Reading a minibinder against a HAD-IA family hydrolase

A single phenylalanine is the only aromatic residue in this site on a HAD-IA family hydrolase from Actinomycetes. It sits on a strand, with helices supplying most of the surrounding surface.

The target sequence: MRGLIVDYFGVLDGTDEDRENWRTIIAGAKANDVRLAVLSNEPEGPGADRVREDARQYGIDHVVLSGVIGVEKPESEAFLEAARTLELEPRECVMVDDAIENVLGAVQTGMIGVFYQIFDRAAVEIRGLLGLDETV

The starting binder, a 78-residue miniprotein: SPYYYSKKPLTEEDMRELAFEVIDEDFPDAEDRDEIADKAIEELKKIGGDKYSANDPEDKREVKIQLKILILYFLLKQ

Predicted structure:
Amino acid sequence: MRGLIVDYFGVLDGTDEDRENWRTIIAGAKANDVRLAVLSNEPEGPGADRVREDARQYGIDHVVLSGVIGVEKPESEAFLEAARTLELEPRECVMVDDAIENVLGAVQTGMIGVFYQIFDRAAVEIRGLLGLDETV
Amino acid sequence: SPYYYSKKPLTEEDMRELAFEVIDEDFPDAEDRDEIADKAIEELKKIGGDKYSANDPEDKREVKIQLKILILYFLLKQ
Repeated sequence: MRGLIVDYFGVLDGTDEDRENWRTIIAGAKANDVRLAVLSNEPEGPGADRVREDARQYGIDHVVLSGVIGVEKPESEAFLEAARTLELEPRECVMVDDAIENVLGAVQTGMIGVFYQIFDRAAVEIRGLLGLDETV
Repeated sequence: SPYYYSKKPLTEEDMRELAFEVIDEDFPDAEDRDEIADKAIEELKKIGGDKYSANDPEDKREVKIQLKILILYFLLKQ
């Protein structure tokens, strides 16, 4: 897989330990030429500004917000817009989200869906899909 | 083409075997195994299940991850 698209709330906004683990896997993905985006159902405002700032600190270059693009998850156009932003086909992208309806919406566009509950379980699937070493 | 190697598309039997593996590993208490597998396979075909190769281990991994999401969705809706 050549793209990693992640939800923010419930995925990237966790404990200090989970945030550090995410920084490590994101750095490994970038080193392996994986393109990264955040896809978040978030209106413009302070919440959107926080998503953008935290994405920047993670080193994620692309932030796709429902308040900007006018469509939201689980609508297929939200996932297609994220894939388009990465200049990838949906089939090249992994979508990570903590809401099953959003994961299914991504799967229905042809993406690989990862249902996020805890970092250690999701990370096994993500590393396998992205061709990363277990220790990344 | 001399560079062509045989791609074995996933058959319905292959998809069903993978679906039962997912059910046994992730949803062992599911009662309607045949129905759930059939529904998940139907959706897998719609999203391009024919692009996967039966003899590629990475394709099998991807298909199982897809089937896990499809099966989970149907279990939650029943």

All structures and binding effects here are computed estimates that only experiments could confirm. Every substitution is in the binder, and each mutant is compared with its parent, the best design so far. Binder positions 61 to 77 lie on helix 3, and position 47 on helix 2.

In the starting binder, R61 hydrogen-bonds to the backbone of target G128, while Q66 bonds to that of target M111 and rests on I112. What is the effect of R61S+Q66E on binding?

Prediction: Negative, and strongly so. The mutant finds no reliable pose. Serine may be too short to replace arginine, and glutamate cannot donate a hydrogen bond as glutamine does, but their effects cannot be separated.

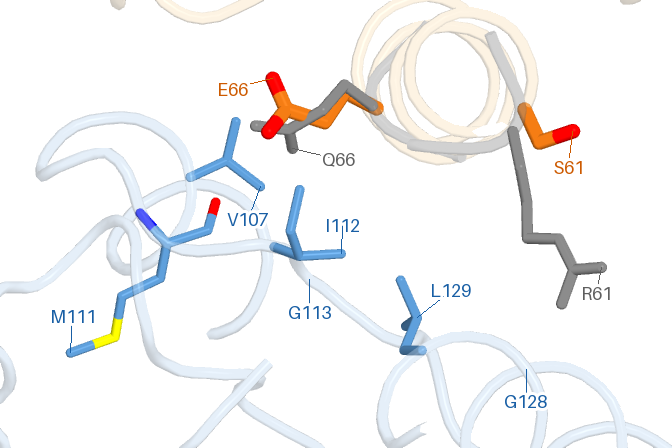
R61S and Q66E near target M111, I112 and G128, with old side chains gray, new ones orange and target residues blue. Throughout, dashed lines are the polar contacts of just the one model drawn; the text goes by what most predictions agree on, which may be fewer bonds.

I65 lies against target L129 and Y73 against target L104, while K77 has no lasting contact. Is I65M+Y73E+K77T harmful or helpful?

Prediction: Very harmful, apparently. No convincing complex forms. A charge in place of a ring beside leucine is a plausible cause, though the other substitutions may contribute.

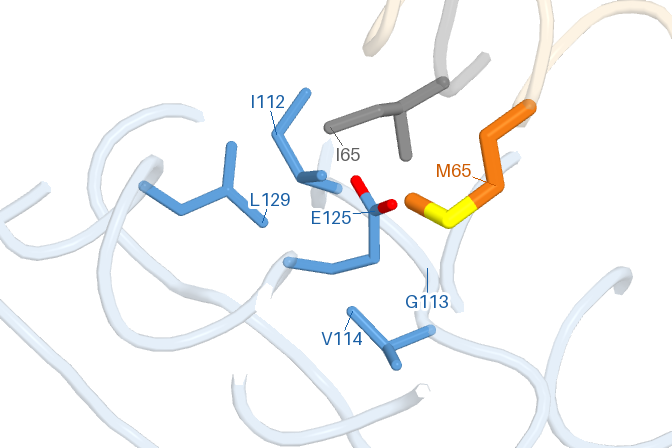
I65M beside target I112, E125 and L129.

I69 sits on target V103, V107 and G113, Y73 on L104, and L76 on I100. Suppose I69Y+Y73E+L76M were present. Would the binder become poorer?

Prediction: Yes, poorer. Its placement is again uncertain. Y73E recurs, and the tyrosine may crowd the space at 69, but neither is tested alone.

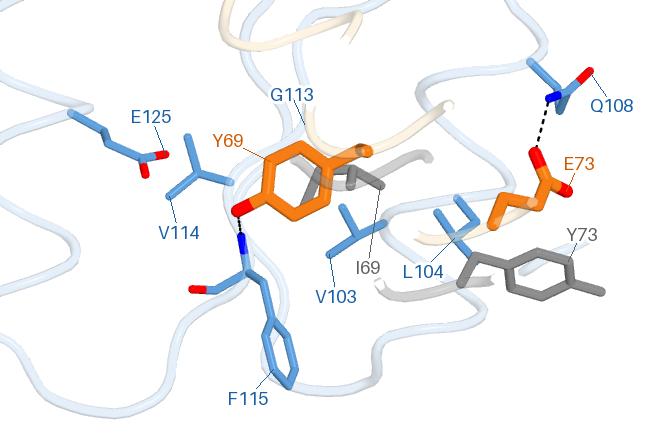
I69Y and Y73E near target V103, L104 and F115.

I65 and I69, a helical turn apart, cover target L129 and the patch around V103. How does I65F+I69K compare with the parent in affinity?

Prediction: It falls far short, with no dependable pose. Burying lysine among nonpolar groups is probably costly, and the phenylalanine may add crowding.

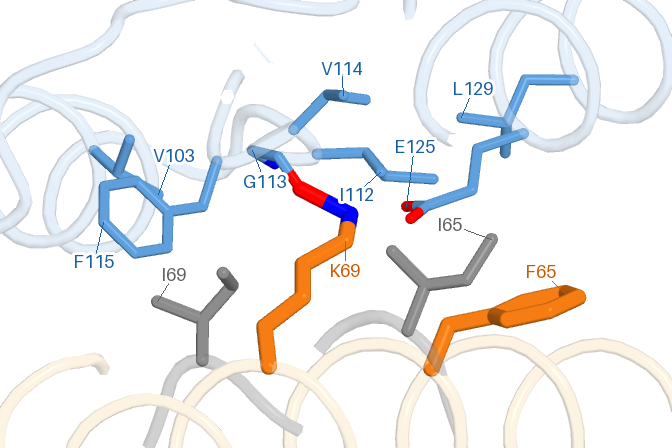
I65F and I69K near target V103, F115 and L129.

I47 touches target Q108, K51 in a loop grazes target R91, and Q66 holds its hydrogen bond to target M111. What does I47V+K51E+Q66T do to binding?

Prediction: The effect is strongly positive, and this mutant becomes the parent. V47 reaches both V107 and Q108, E51 has no stable partner, and T66 only brushes V107 and I112. Binder E62 now settles on target I112. The Q66 hydrogen bond is therefore dispensable in this combination. Smaller side chains may let the helices seat better, although no single substitution can take the credit.

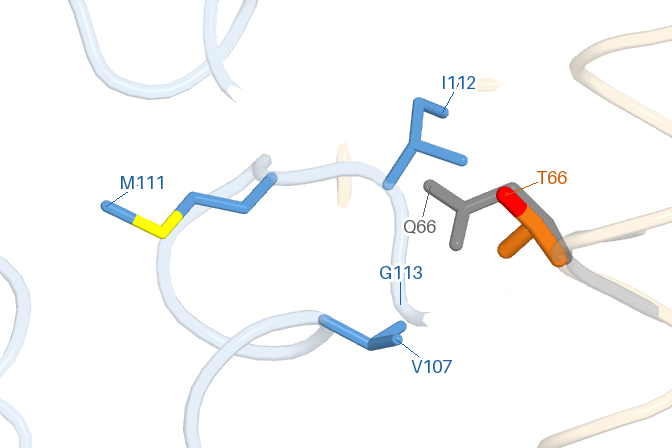
Q66T beside target V107, M111 and I112.

In this parent, I69 contacts target V103, V107, G113 and F115, and L76 contacts target I100. Does I69Y+L76W harm or help?

Prediction: It apparently does great harm. Y69 gives up V107 but reaches V114 and hydrogen-bonds to E125, while W76 adds E101. The added contacts do not explain the loss; perhaps the rings fit less comfortably than the branched side chains they replace.

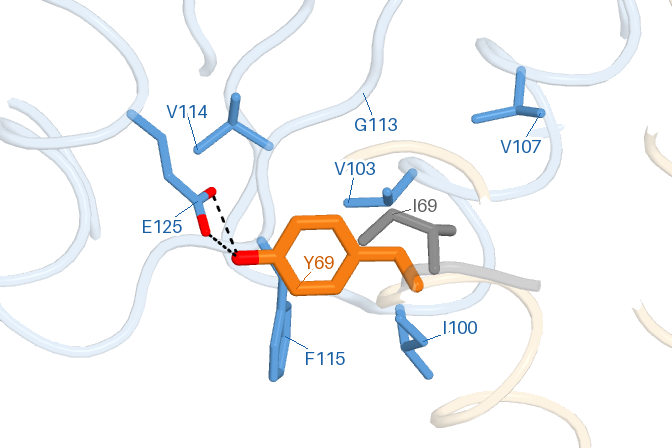
I69Y among target V103, V107, F115 and E125.

E62 rests on target I112, I65 on I112, E125 and L129, and Y73 on I100 and L104. With E62G+I65M+Y73L, would binding weaken?

Prediction: Yes, greatly. M65 and L73 keep the same partners and R61 gains target L129, but G62 only skims I112 and L129. Glycine may loosen the helix, and leucine offers less surface than a ring, though the contacts say little about so large a drop.

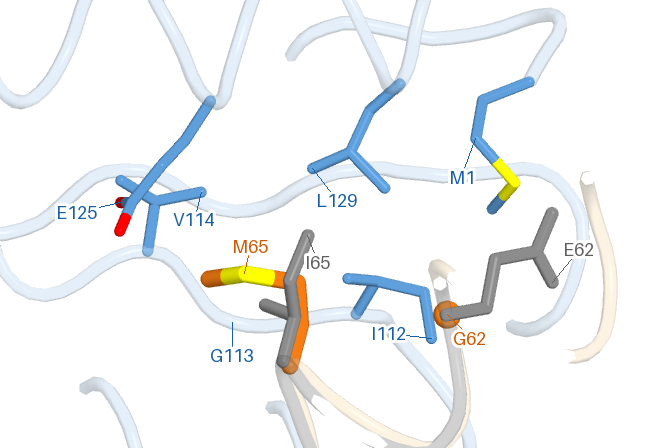
E62G and I65M near target I112, E125 and L129.

V47 lies on target V107 and Q108, and T66 lightly touches V107 and I112. How does V47I+T66A measure up to the parent?

Prediction: It falls well short. I47 has the same partners as valine, A66 makes no consistent contact, and E62 leaves target I112. This suggests that valine at 47, threonine at 66, or both matter to the parent's fit.

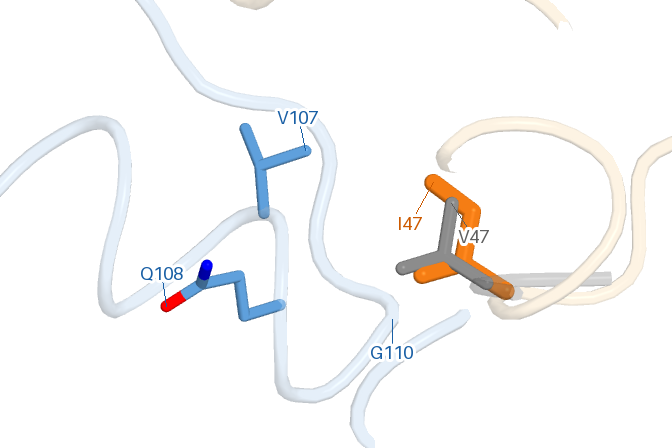
V47I beside target V107, Q108 and G110.

E62 leans on target I112, and Y73 spans target I100 and L104. What is the effect of E62A+Y73W?

Prediction: Positive, and both substitutions pass into the new parent. A62 keeps I112, W73 adds E101 to its partners, and R61 gains target L129. The broader ring probably covers this helix better, while alanine favors a helical backbone and removes a charge beside isoleucine. Either could supply the gain.

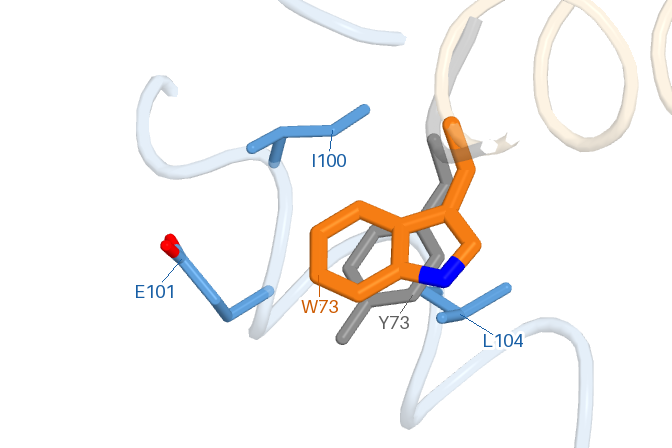
Y73W against target I100, E101 and L104.

I23 on helix 1 has no regular contact. R61 now lies along target G128 and L129 and forms a salt bridge with D133, while L70 grazes target L104 and V107. Is I23L+R61L+L70F harmful or helpful?

Prediction: Neither, apparently, so the parent stays. L23 remains uninvolved, and L61 keeps G128 and L129 without the salt bridge. F70 presses more fully on L104 and V107, as V47 loses V107. The bridge seems expendable, unless the new ring compensates for it.

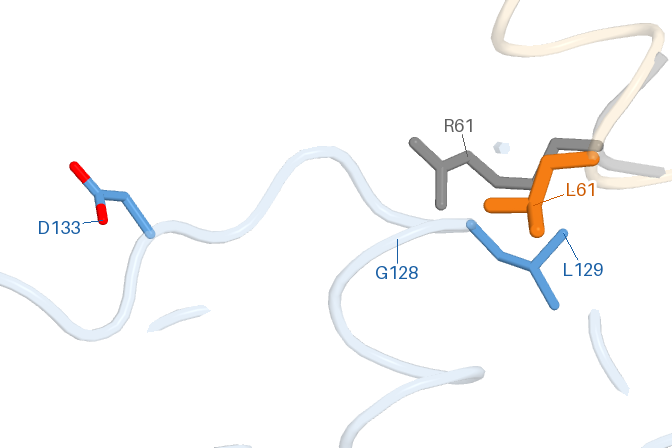
R61L near target G128, L129 and D133.

V47 meets target V107 and Q108, and L72 bridges target I100 and F115. If V47Y+L72V were present, would this be a poorer binder?

Prediction: Yes, a much poorer one. Y47 retains its partners, but V72 no longer reaches F115, which I69 now touches, and W73 loses I100 and E101. A shorter side chain at 72 and a bulkier one at 47 could each unsettle the seating of helix 3.

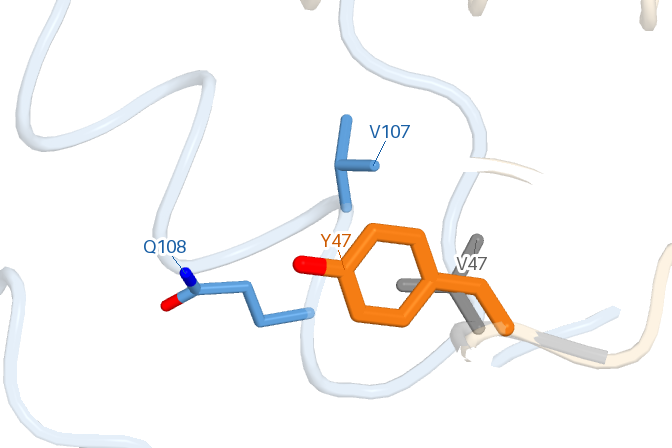
V47Y beside target V107 and Q108.

R61 contacts target G128, L129 and D133, A62 contacts I112, and W73 covers I100, E101 and L104. Where does R61Y+A62M+W73N stand against the parent?

Prediction: Far below it. The binder shifts, Y61 and M62 have no stable partners, and V47 loses target Q108. N73 ends up on I112, hydrogen-bonded to the backbone of G113. Losing the large ring plausibly removes an anchor, though the other changes may share the blame.

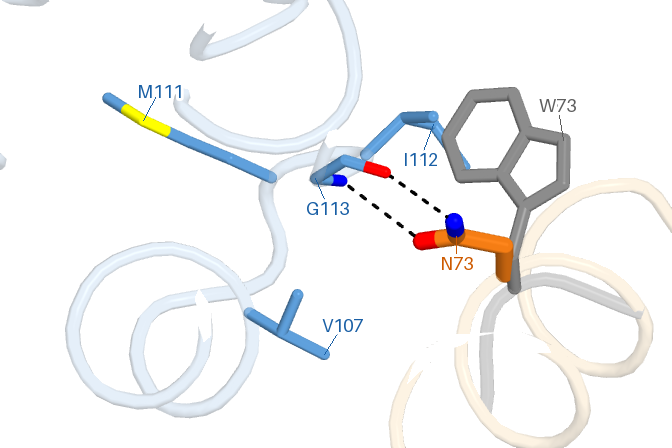
W73N near target V107, I112 and G113, with the parent superimposed on the mutant's pose.

I65 contacts target I112, E125 and L129, and I69 contacts V103, V107 and G113. How does I65V+I69E affect binding?

Prediction: Negatively. The pose moves, and V65 keeps only I112. E69 lies on V114 and F115, bonds to the F115 backbone and pairs with R121, but approaches the like-charged E125. Binder V47, T66 and L70 gain contacts on target L104 or V107, while R61 loses G128 and L129, and L72 loses I100. The new polar bonds seem a poor trade for the nonpolar fit.

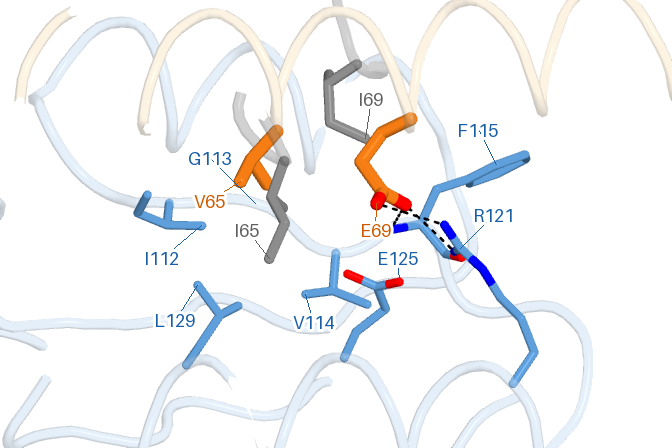
I65V and I69E near target F115, R121 and E125.

A62 and I65 share target I112, I65 also reaches E125 and L129, and L76 rests on target I100. Would A62K+I65V+L76Y harm or help?

Prediction: Apparently neither, and it is not carried forward. K62 touches I112 and M1, V65 holds I112 and L129, and Y76 stays on I100, while V47 loses Q108. Tolerance of valine at 65 here points toward I69E as the main problem in the previous mutant.

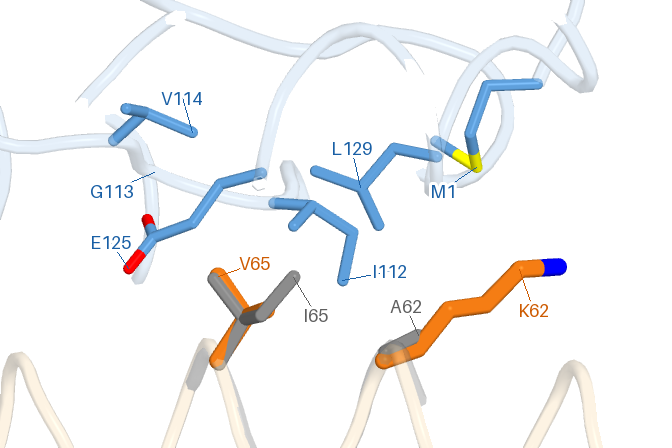
A62K and I65V near target M1, I112 and L129.

Y4 and E31 lie in loops without lasting target contact. Suppose the binder carried Y4N+E31K. Would it bind more weakly?

Prediction: No, about as well as before, and the parent is retained. Neither new residue engages the target, which likely explains the indifference.

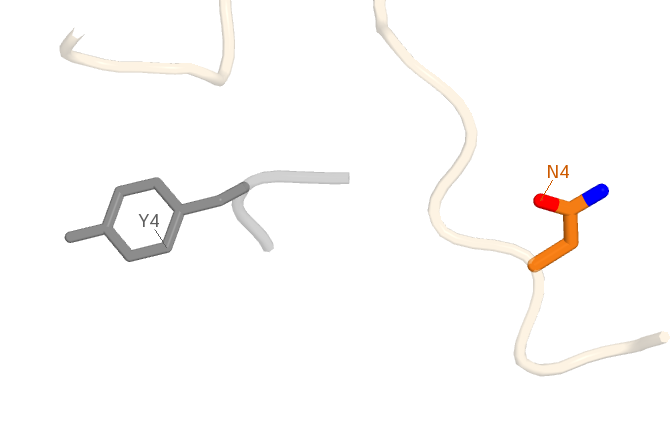
Y4N with the parent superimposed on the mutant's pose and no target residue near enough to draw.

Y52, in a loop, brushes target I112, A62 sits on it, and I65 spans I112, E125 and L129. How does Y52L+A62W+I65R compare in affinity?

Prediction: It falls far short of the parent. L52 loses contact, W62 stays on I112, and R65 keeps only L129, forming no salt bridge with E125. V47 also loses target V107, and R61 loses G128 and L129. Added bulk and charge may pry this end of the helix away.

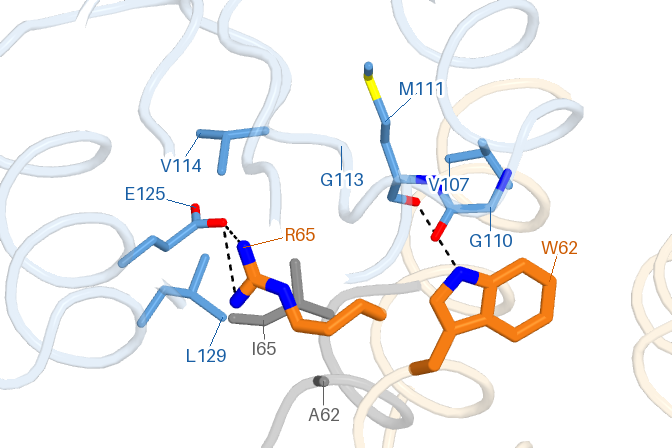
A62W and I65R near target M111, E125 and L129.

D24 on helix 1 has no persistent contact, and L70 just reaches target L104 and V107. What is the effect of D24E+L70F?

Prediction: Neutral, leaving the parent in place. E24 remains unengaged. F70 sits more firmly on L104 and V107 and I69 gains L104, but V47 again loses V107. The ring seems to trade one contact for another.

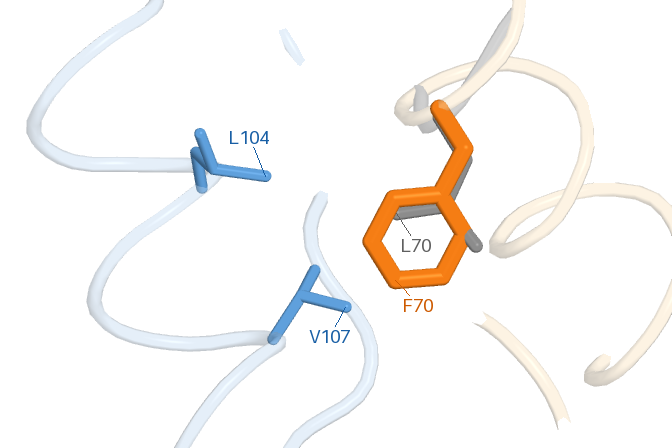
L70F beside target L104 and V107.

The best design overall carries I47V+K51E+E62A+Q66T+Y73W. It has a confidently modelled interface and is predicted to bind far better than the starting binder.

Its sequence: SPYYYSKKPLTEEDMRELAFEVIDEDFPDAEDRDEIADKAIEELKKVGGDEYSANDPEDKRAVKITLKILILWFLLKQ

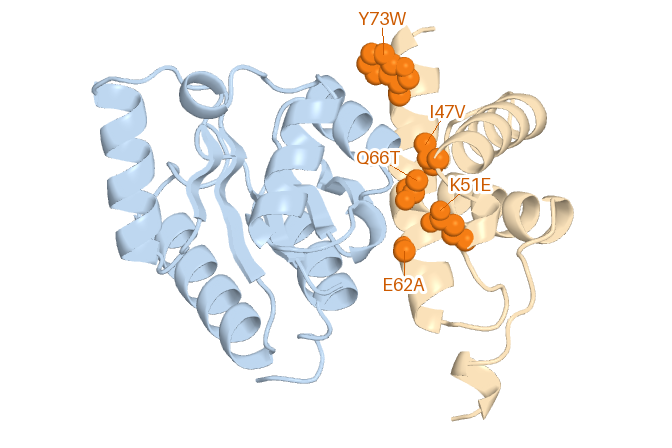
The final complex, with the target pale blue, the binder pale orange and side chains that differ from the start as orange spheres.

What does this target want from a binder?

The predictions favor a largely nonpolar helix face of well-matched side chains. Its core is I65 on target I112 and L129, I69 on V103, V107 and G113, and L72 on I100 and F115. Valine can serve at 65. A large aromatic residue at 73, tryptophan in the best design, covers target I100, E101 and L104, with L76 alongside on I100. The compact pair V47 and T66 is favored near target V107.

Charges appear to suit the rim, where binder K68 pairs with target E125 and R61 with D133, although K68 is never varied and leucine at 61 is tolerated in combination. Position 62 accepts alanine or lysine, and there is room for an aromatic ring at 70 or tyrosine at 76, without predicted gain.

The predictions disfavor mutants with a charge at 65, 69 or 73, tyrosine at 69 or 47, glycine or tryptophan at 62, or a smaller side chain at 72 or 73. Since these substitutions all come in groups, each warning is an inference.